Mutations in a nanobody designed against a ribonuclease 3 domain

The target was the DRBM domain of ribonuclease 3 from Leuconostoc mesenteroides subsp. mesenteroides.

Target sequence: DFKSRLQERLQTKGSVDIDYQTEKEEQLSDNTQLFEASVSANDKELARGTGKSIKDAEKAAARAALKILED

Starting nanobody, numbered sequentially along the chain: ELQLVESGGGLVQAGGSLTVSCAASGDVDSILVMGWSRQAPGKERELVAEIKVFDFIHYADTVKGRFTISRDNAKNTLYLQMNSLKPEDTAMYYCAARTRYSPGWEFSHWGQGTQVTVSG

Backbone model:
């Protein structure tokens, strides 16, 4: 789970508050939904992701944040 | 609008030390990774060191133990302390950054470079 992995990575540096926000929600003409979420740590935005649900968008944001932090 | 300006390069004897600096201005709050890359004549640019949000640090094997990357967030300045310098360290040293807006996973912003020349 990308969200759990992000938390584990950041916890090696001490107390970290990870926050997900829904930044955009759009219903397309065919009734499909598109969500954009952001992930921040200690009030610093790390990445954004999109998905067909809020949960999928948050997972995508977490995956992008992990990619930035990996060696 | 993120701008990176290097300084501190020069000529130094083998075995000596030198610190290069990089001042960041503009959209500094968007920075997630800063680092140093270098390019010697006739060679490809190579990563030297990088520091990420929350001070995750990586060094190239060729400089590990000799170089130290650090930053002063109050001054928005990145440093590279280079000790035990060798002629092989001679290169143009570039400050680079990746922001949350950068496409892909590579550095997206680069400074003009500062020359380090190690004689001897």
């Amino acid at each position: 789970d990308f969200k759990s992995r992000l938390q584990e990575r950041l916890q090696t540096k001490g107390s970290v508050d990870i926050d997900y926000q829904t930044e955009k929600e759009e219903q397309l003409s065919d009734n499909t939904q598109l969500f954009e979420a952001s992930v921040s740590a200690n009030d610093k935005e790390l990445a954004r992701g999109t998905g067909k649900s809020i949960k999928d968008a948050e997972k995508a944001a977490a995956r992008a944040a992990l990619k930035i932090l990996e060696d | 609008e993120l701008q990176l300006v290097e300084s501190g390069g020069g000529l130094v004897q083998a075995g000596g030390s030198l610190t290069v600096s990089c001042a960041a201005s503009g959209d500094v709050d968007s920075i997630l990774v800063m680092g140093w890359s270098r390019q010697a004549p006739g060679k490809e640019r190579e990563l030297v060191a990088e520091i990420k949000v929350f001070d995750f640090i990586h060094y190239a094997d060729t400089v590990k133990g000799r170089f130290t990357i650090s930053r002063d967030n109050a001054k928005n300045t990145l440093y590279l302390q280079m000790n035990s310098l060798k002629p092989e360290d001679t290169a143009m040293y570039y400050c680079a950054a990746r922001t949350r807006y950068s496409p892909g996973w590579e550095f997206s912003h680069w400074g003009q470079g500062t020359q380090v020349t190690v004689s001897g």

All structures and binding changes here were computed, not measured, and reflect how a structure prediction model judged each mutant's interface.

The first mutant was K52R/F56E, in CDR2. Lys52 had hydrogen-bonded to the backbone of target Ile68, Leu69 and Glu70, while Phe56 had rested against target Arg9, Leu10, Lys13 and Leu69. The mutant was predicted to be a far worse binder than the starting nanobody, which remained the working design. It could not be placed reliably on the target. A charge in the largely nonpolar seat of Phe56 was a plausible cause, although Arg52 may have contributed.

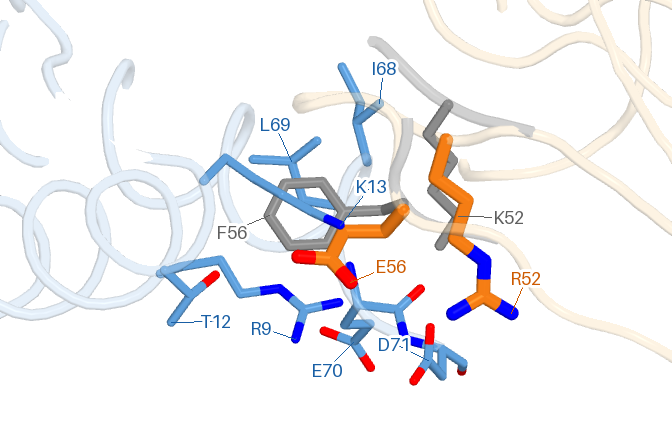
K52R/F56E overlaid on the earlier design's pose, with old side chains gray, new ones orange and target residues, including Arg9, Lys13 and Leu69, blue. In every panel, a dashed line is a polar contact in that particular model; the text counts only contacts that most of the models share.

D55T changed a CDR2 aspartate whose backbone had hydrogen-bonded to target Lys13. Its affinity was estimated to be far lower than that of the working design, and no dependable binding mode emerged. Since the contact had run through the backbone, the branched threonine may have distorted the loop.

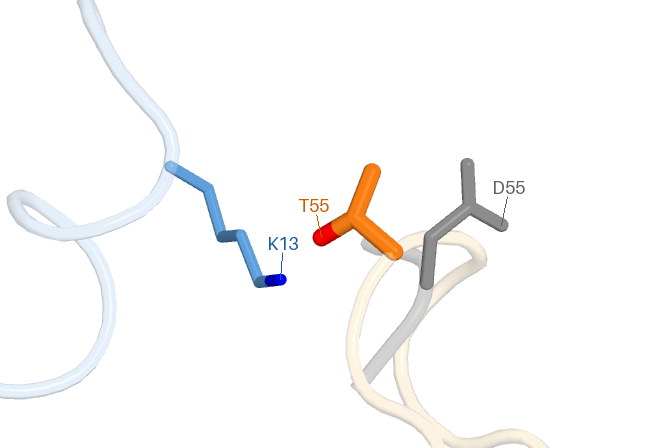
D55T overlaid on the earlier design's pose, beside target Lys13.

L32F enlarged a CDR1 leucine that had lain against target Leu46 and Ile68. According to the structural model, it greatly decreased binding, and Leu32 stayed. The nanobody's position became uncertain. Perhaps the rigid ring fitted poorly and offered no polar interaction in compensation.

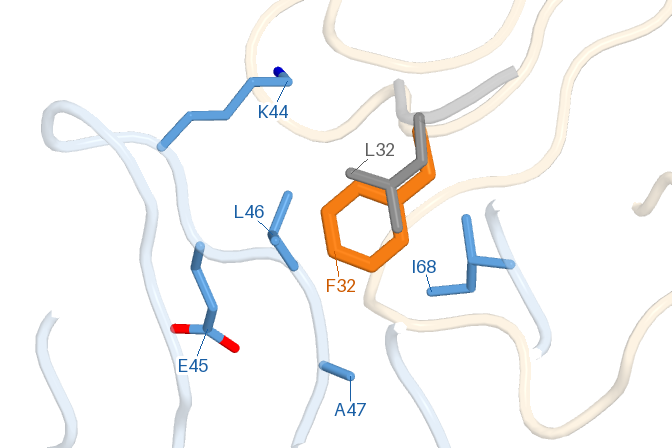
L32F with target Glu45, Leu46, Ala47 and Ile68.

R98K altered a CDR3 arginine that had only grazed target Ile68. Set side by side, mutant and working design were predicted to bind about the same, and the mutation was not kept. Lys98 made no lasting target contact, so this exchange of positive residues probably had little to disturb.

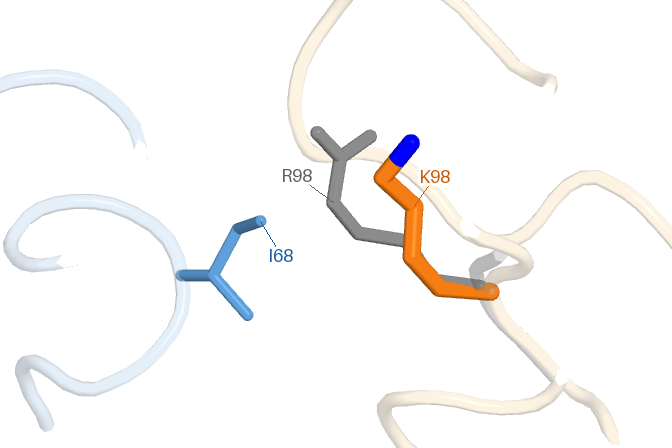
R98K with target Ile68.

D29E/V53L/R100Y spanned all three CDRs. The backbone of Asp29 had hydrogen-bonded to target Lys44, Val53 had leaned on that same lysine, and Arg100 had formed a salt bridge with target Glu45. With these mutations applied, predicted binding was sharply reduced, and all were dropped. The modelled complex was unreliable. Tyrosine could not have kept the salt bridge, but the longer side chains at 29 and 53 might also have interfered.

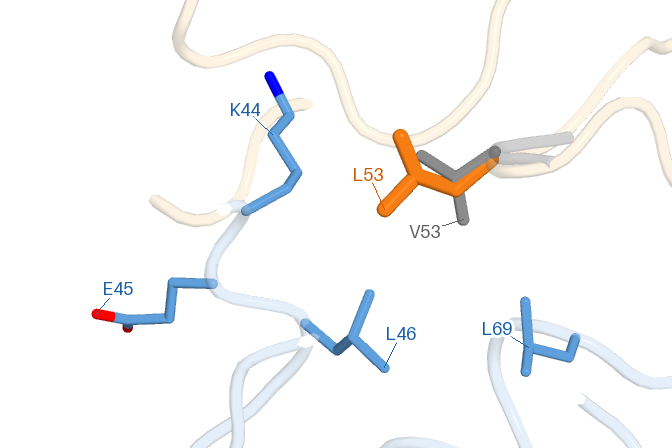
V53L with target Lys44, Glu45, Leu46 and Leu69.

V28S/F54L/F56D changed a CDR1 valine that had brushed target Lys44, along with two CDR2 rings. Phe54 had contacted target Leu10, Lys13, Ala41 and Asn42, and Phe56 the overlapping patch of Arg9, Leu10, Lys13 and Leu69. This form was expected to grip the target far less tightly and was set aside. No convincing arrangement was found, plausibly because removing both rings stripped away much of the loop's hydrophobic surface.

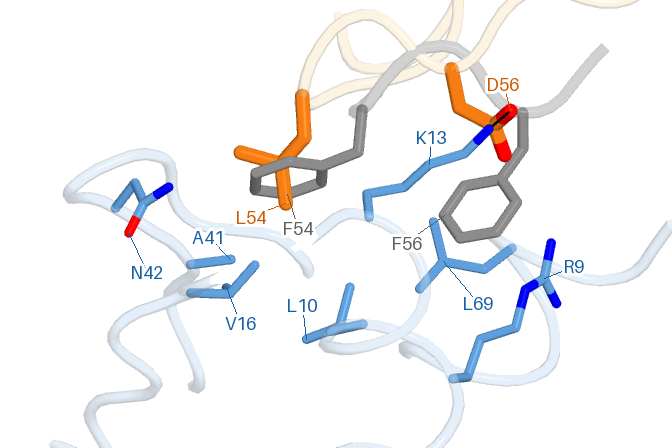
F54L/F56D with target Arg9, Leu10, Lys13, Ala41, Asn42 and Leu69.

R98M/W105Y lay in CDR3, where Arg98 had skimmed target Ile68 and Trp105 had covered target Ala64, Lys67 and Ile68. The mutant was predicted to be a far better binder and became the working design. Met98 settled against Ile68, while Tyr105 kept the tryptophan's partners on that helix. An uncharged side chain probably suited the isoleucine, and the smaller ring may have fitted more easily, but neither mutation was tested alone.

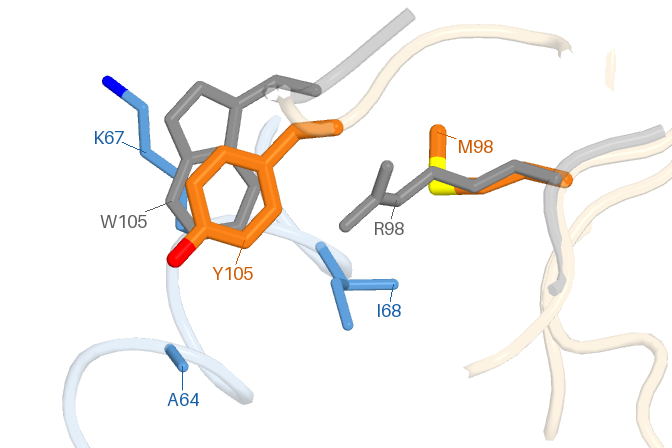
R98M/W105Y with target Ala64, Lys67 and Ile68.

R100Q neutralized the CDR3 arginine that had lain against target Glu45. Affinity was estimated to be lower than that of the new working design, so Arg100 was retained. Gln100 found no stable partner. Binder Tyr101 came onto target Ala64, Lys67 and Ile68, while binder Leu32 and Met98 lost Ile68 and binder Tyr105 lost Ala64. The arginine's attraction to the glutamate may therefore have helped position the whole loop.

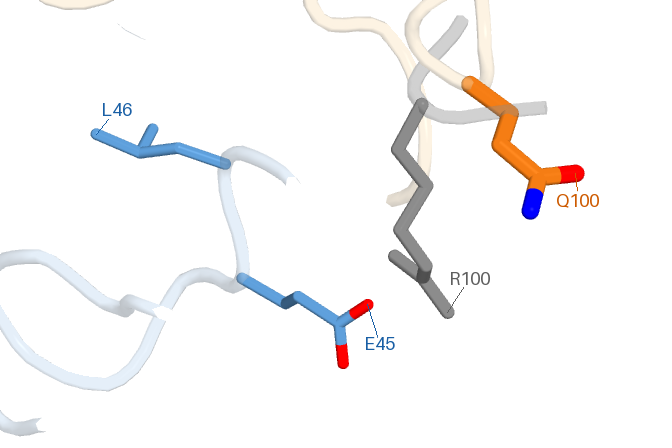
R100Q with target Glu45 and Leu46.

L32Y/H58K/M98L changed one residue in each CDR. Leu32 had touched target Leu46 and Ile68, His58 had lacked a consistent target contact, and Met98 had sat on Ile68. According to the structural model, the combination increased binding, and it became the working design. Tyr32 hydrogen-bonded to target Glu45 and lay across Glu45, Leu46, Ala47 and Ile68. Lys58 just reached target Asp71, and Leu98 held no steady contact. Elsewhere, binder Asp29 and Ile31 lost their backbone bonds to target Lys44, binder Val53 gained target Leu46, and the packing of binder Arg100 shifted from target Glu45 to the like-charged Arg48. Given how phenylalanine had fared at 32, the tyrosine hydroxyl was an appealing explanation, though the other differences left this unproven.

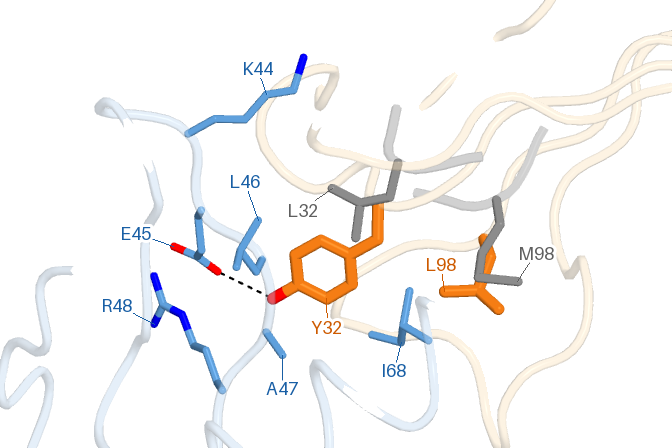
L32Y/M98L with target Glu45, Leu46, Ala47, Arg48 and Ile68.

K58H restored histidine in place of the lysine that had made glancing contact with target Asp71. Against the working design, this mutant was predicted to bind more tightly, and it was carried forward. His58 now rested on Asp71, suggesting that the fit of a compact ring mattered more than a full positive charge. It also implied that the preceding gain had come from positions 32 or 98, or both.

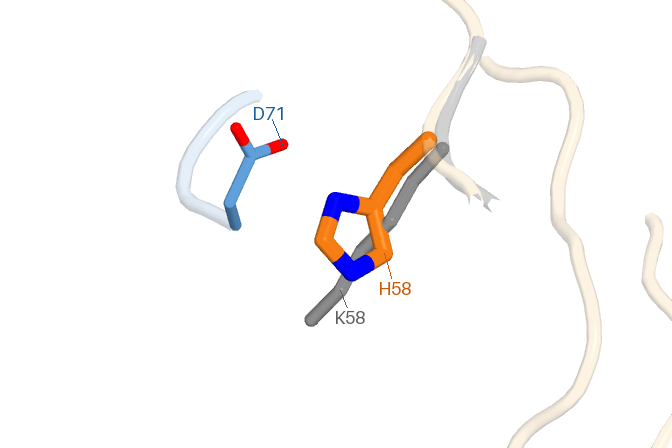
K58H with target Asp71.

In Y32L/H58N/R100L, the outgoing Tyr32 had hydrogen-bonded to target Glu45 and covered its neighbors, His58 had met target Asp71, and Arg100 had formed a salt bridge with Glu45 while lying along target Arg48. With these mutations applied, binding was expected to be greatly reduced, and the working design stood. The prediction gave no trustworthy placement. Losing both polar links to Glu45 was a likely factor, although the three effects could not be separated.

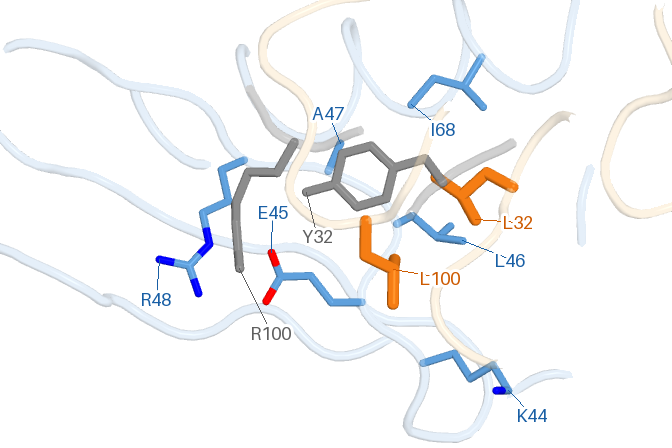
Y32L/R100L with target Glu45, Leu46, Ala47, Arg48 and Ile68.

V53F/F56T added one ring to CDR2 and removed another. Val53 had contacted target Leu46, and Phe56 had still occupied its site on target Arg9, Leu10, Lys13 and Leu69. This form was modelled as gripping the target much less tightly and was not adopted. Its orientation was unresolved. Crowding at 53, lost hydrophobic cover at 56, or both could have been responsible.

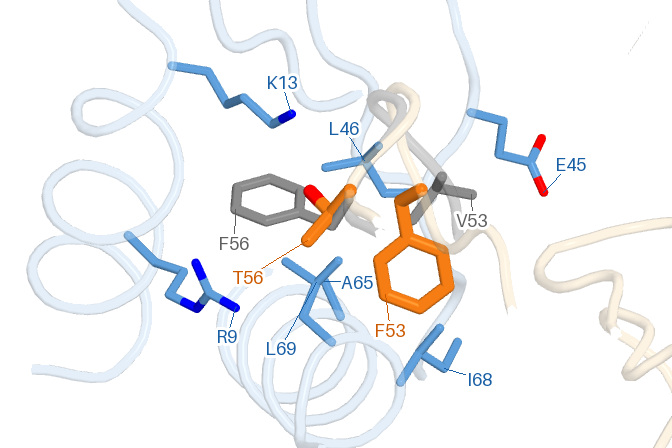
V53F/F56T overlaid on the earlier design's pose, with target Arg9, Lys13, Leu46 and Leu69.

F56V changed only the ring lying on target Arg9, Leu10, Lys13 and Leu69. The mutant was predicted to be a worse binder than the working design, so Phe56 stayed. Val56 reached only Leu69. Binder Lys52 gained a hydrogen bond to the backbone of target Ile68, but binder Phe54 and His58 lost target Asn42 and Asp71, respectively. Hydrophobicity alone seemed insufficient, since valine was too short to span the leucines and the aliphatic stems of the arginine and lysine.

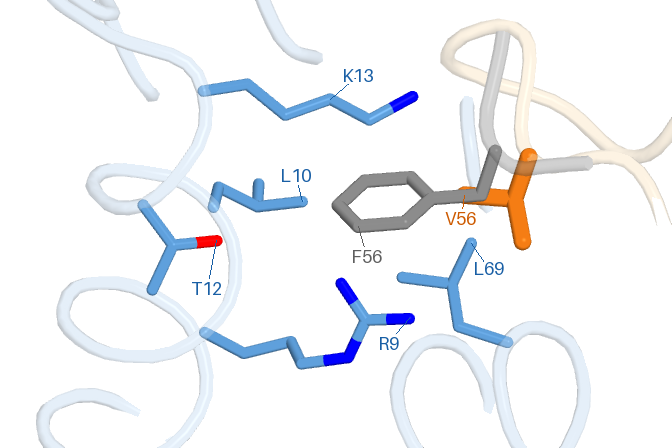
F56V with target Arg9, Leu10, Thr12, Lys13 and Leu69.

Y32R/L98F/Y105V replaced three residues that all touched target Ile68 in the working design. Tyr32 had also engaged target Glu45 through Ala47, and Tyr105 target Ala64 and Lys67. The mutant's affinity was estimated to be far lower, and it was discarded. With no credible complex to inspect, the cause remained open, though reshaping three side chains around one isoleucine could easily have spoiled the packing.

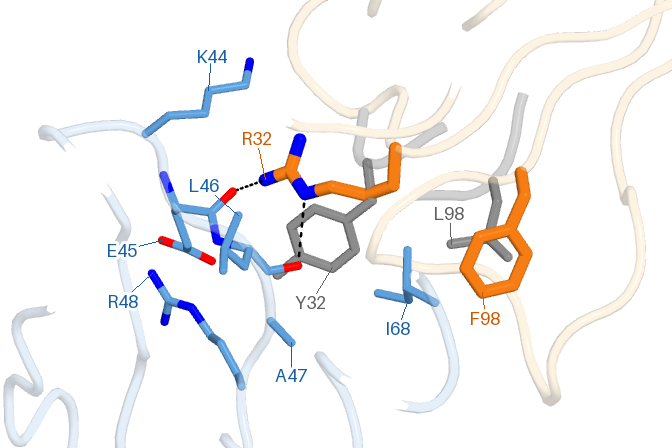
Y32R/L98F with target Glu45, Leu46, Ala47 and Ile68.

F54Y added a hydroxyl to the CDR2 ring that had nestled among target Leu10, Lys13, Val16, Ala41 and Asn42. According to the structural model, it increased binding, and it joined the working design. Tyr54 preserved the packing against the first four and hydrogen-bonded to Asn42. The site apparently rewarded a ring that could cover its nonpolar part and also pair with the amide at its edge.

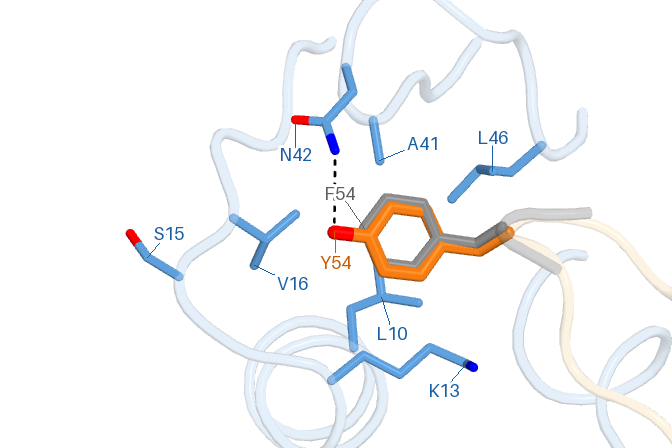
F54Y with target Leu10, Lys13, Val16, Ala41 and Asn42.

K52R/Y105H paired a CDR2 mutation with one in CDR3. Lys52 had hydrogen-bonded to the backbone of target Leu69 and Glu70 and formed a salt bridge with target Asp71, while Tyr105 had covered target Ala64, Lys67 and Ile68. Compared with the working design, the mutant was predicted to bind far more weakly and was not kept. Arg52 retained the backbone bonds but touched Asp71 without a salt bridge, and His105 no longer reached Ala64. Either loss may have mattered, though such modest changes did not fully explain so large a drop.

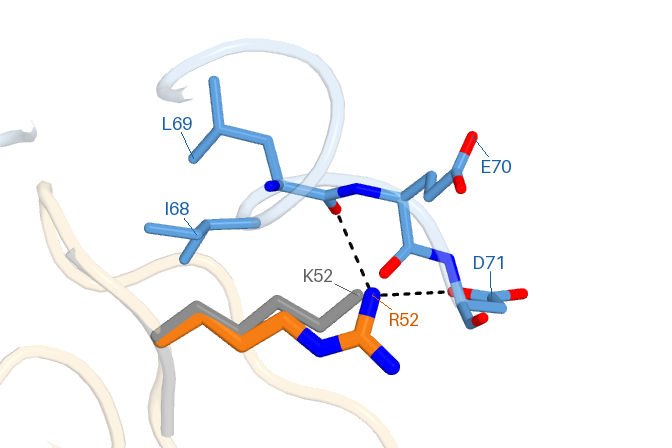
K52R with target Ile68, Leu69, Glu70 and Asp71.

The best design overall carried L32Y/F54Y/R98L/W105Y relative to the starting nanobody. It was predicted to bind far better than the start, with a confidently modelled interface.

Final sequence: ELQLVESGGGLVQAGGSLTVSCAASGDVDSIYVMGWSRQAPGKERELVAEIKVYDFIHYADTVKGRFTISRDNAKNTLYLQMNSLKPEDTAMYYCAALTRYSPGYEFSHWGQGTQVTVSG

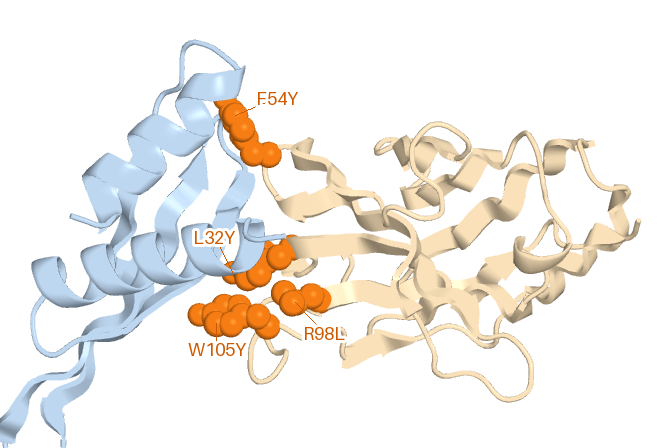
The whole final complex, with the target pale blue, the binder pale orange and the side chains of L32Y/F54Y/R98L/W105Y as orange spheres.

Against this target, the predictions favored two aromatic residues in CDR2: Tyr54, bonding to target Asn42, and Phe56, bridging from the target helix at Arg9, Leu10 and Lys13 to Leu69. They preferred aspartate to threonine at 55, and histidine to lysine at 58, beside target Asp71. The best design also kept a small hydrophobic Val53 near target Leu46, and Lys52 at the target's acidic C-terminal end, although neither position was varied alone.

In the other loops, the predictions favored polar partners for target Glu45, namely a hydrogen bond from binder Tyr32 and a salt bridge from binder Arg100. Near the target helix bearing Ala64, Lys67 and Ile68, they favored binder Tyr105 together with a nonpolar methionine or leucine at 98, whose direct contact came and went. On the evidence of single mutations, they disfavored a plain phenyl ring at 32, a short side chain at 56 and a neutral glutamine at 100. Acidic residues at 56, arginine at 52, bulkier residues at 53 and residues smaller than tyrosine at 105 also looked worth avoiding, though each was seen only alongside other mutations.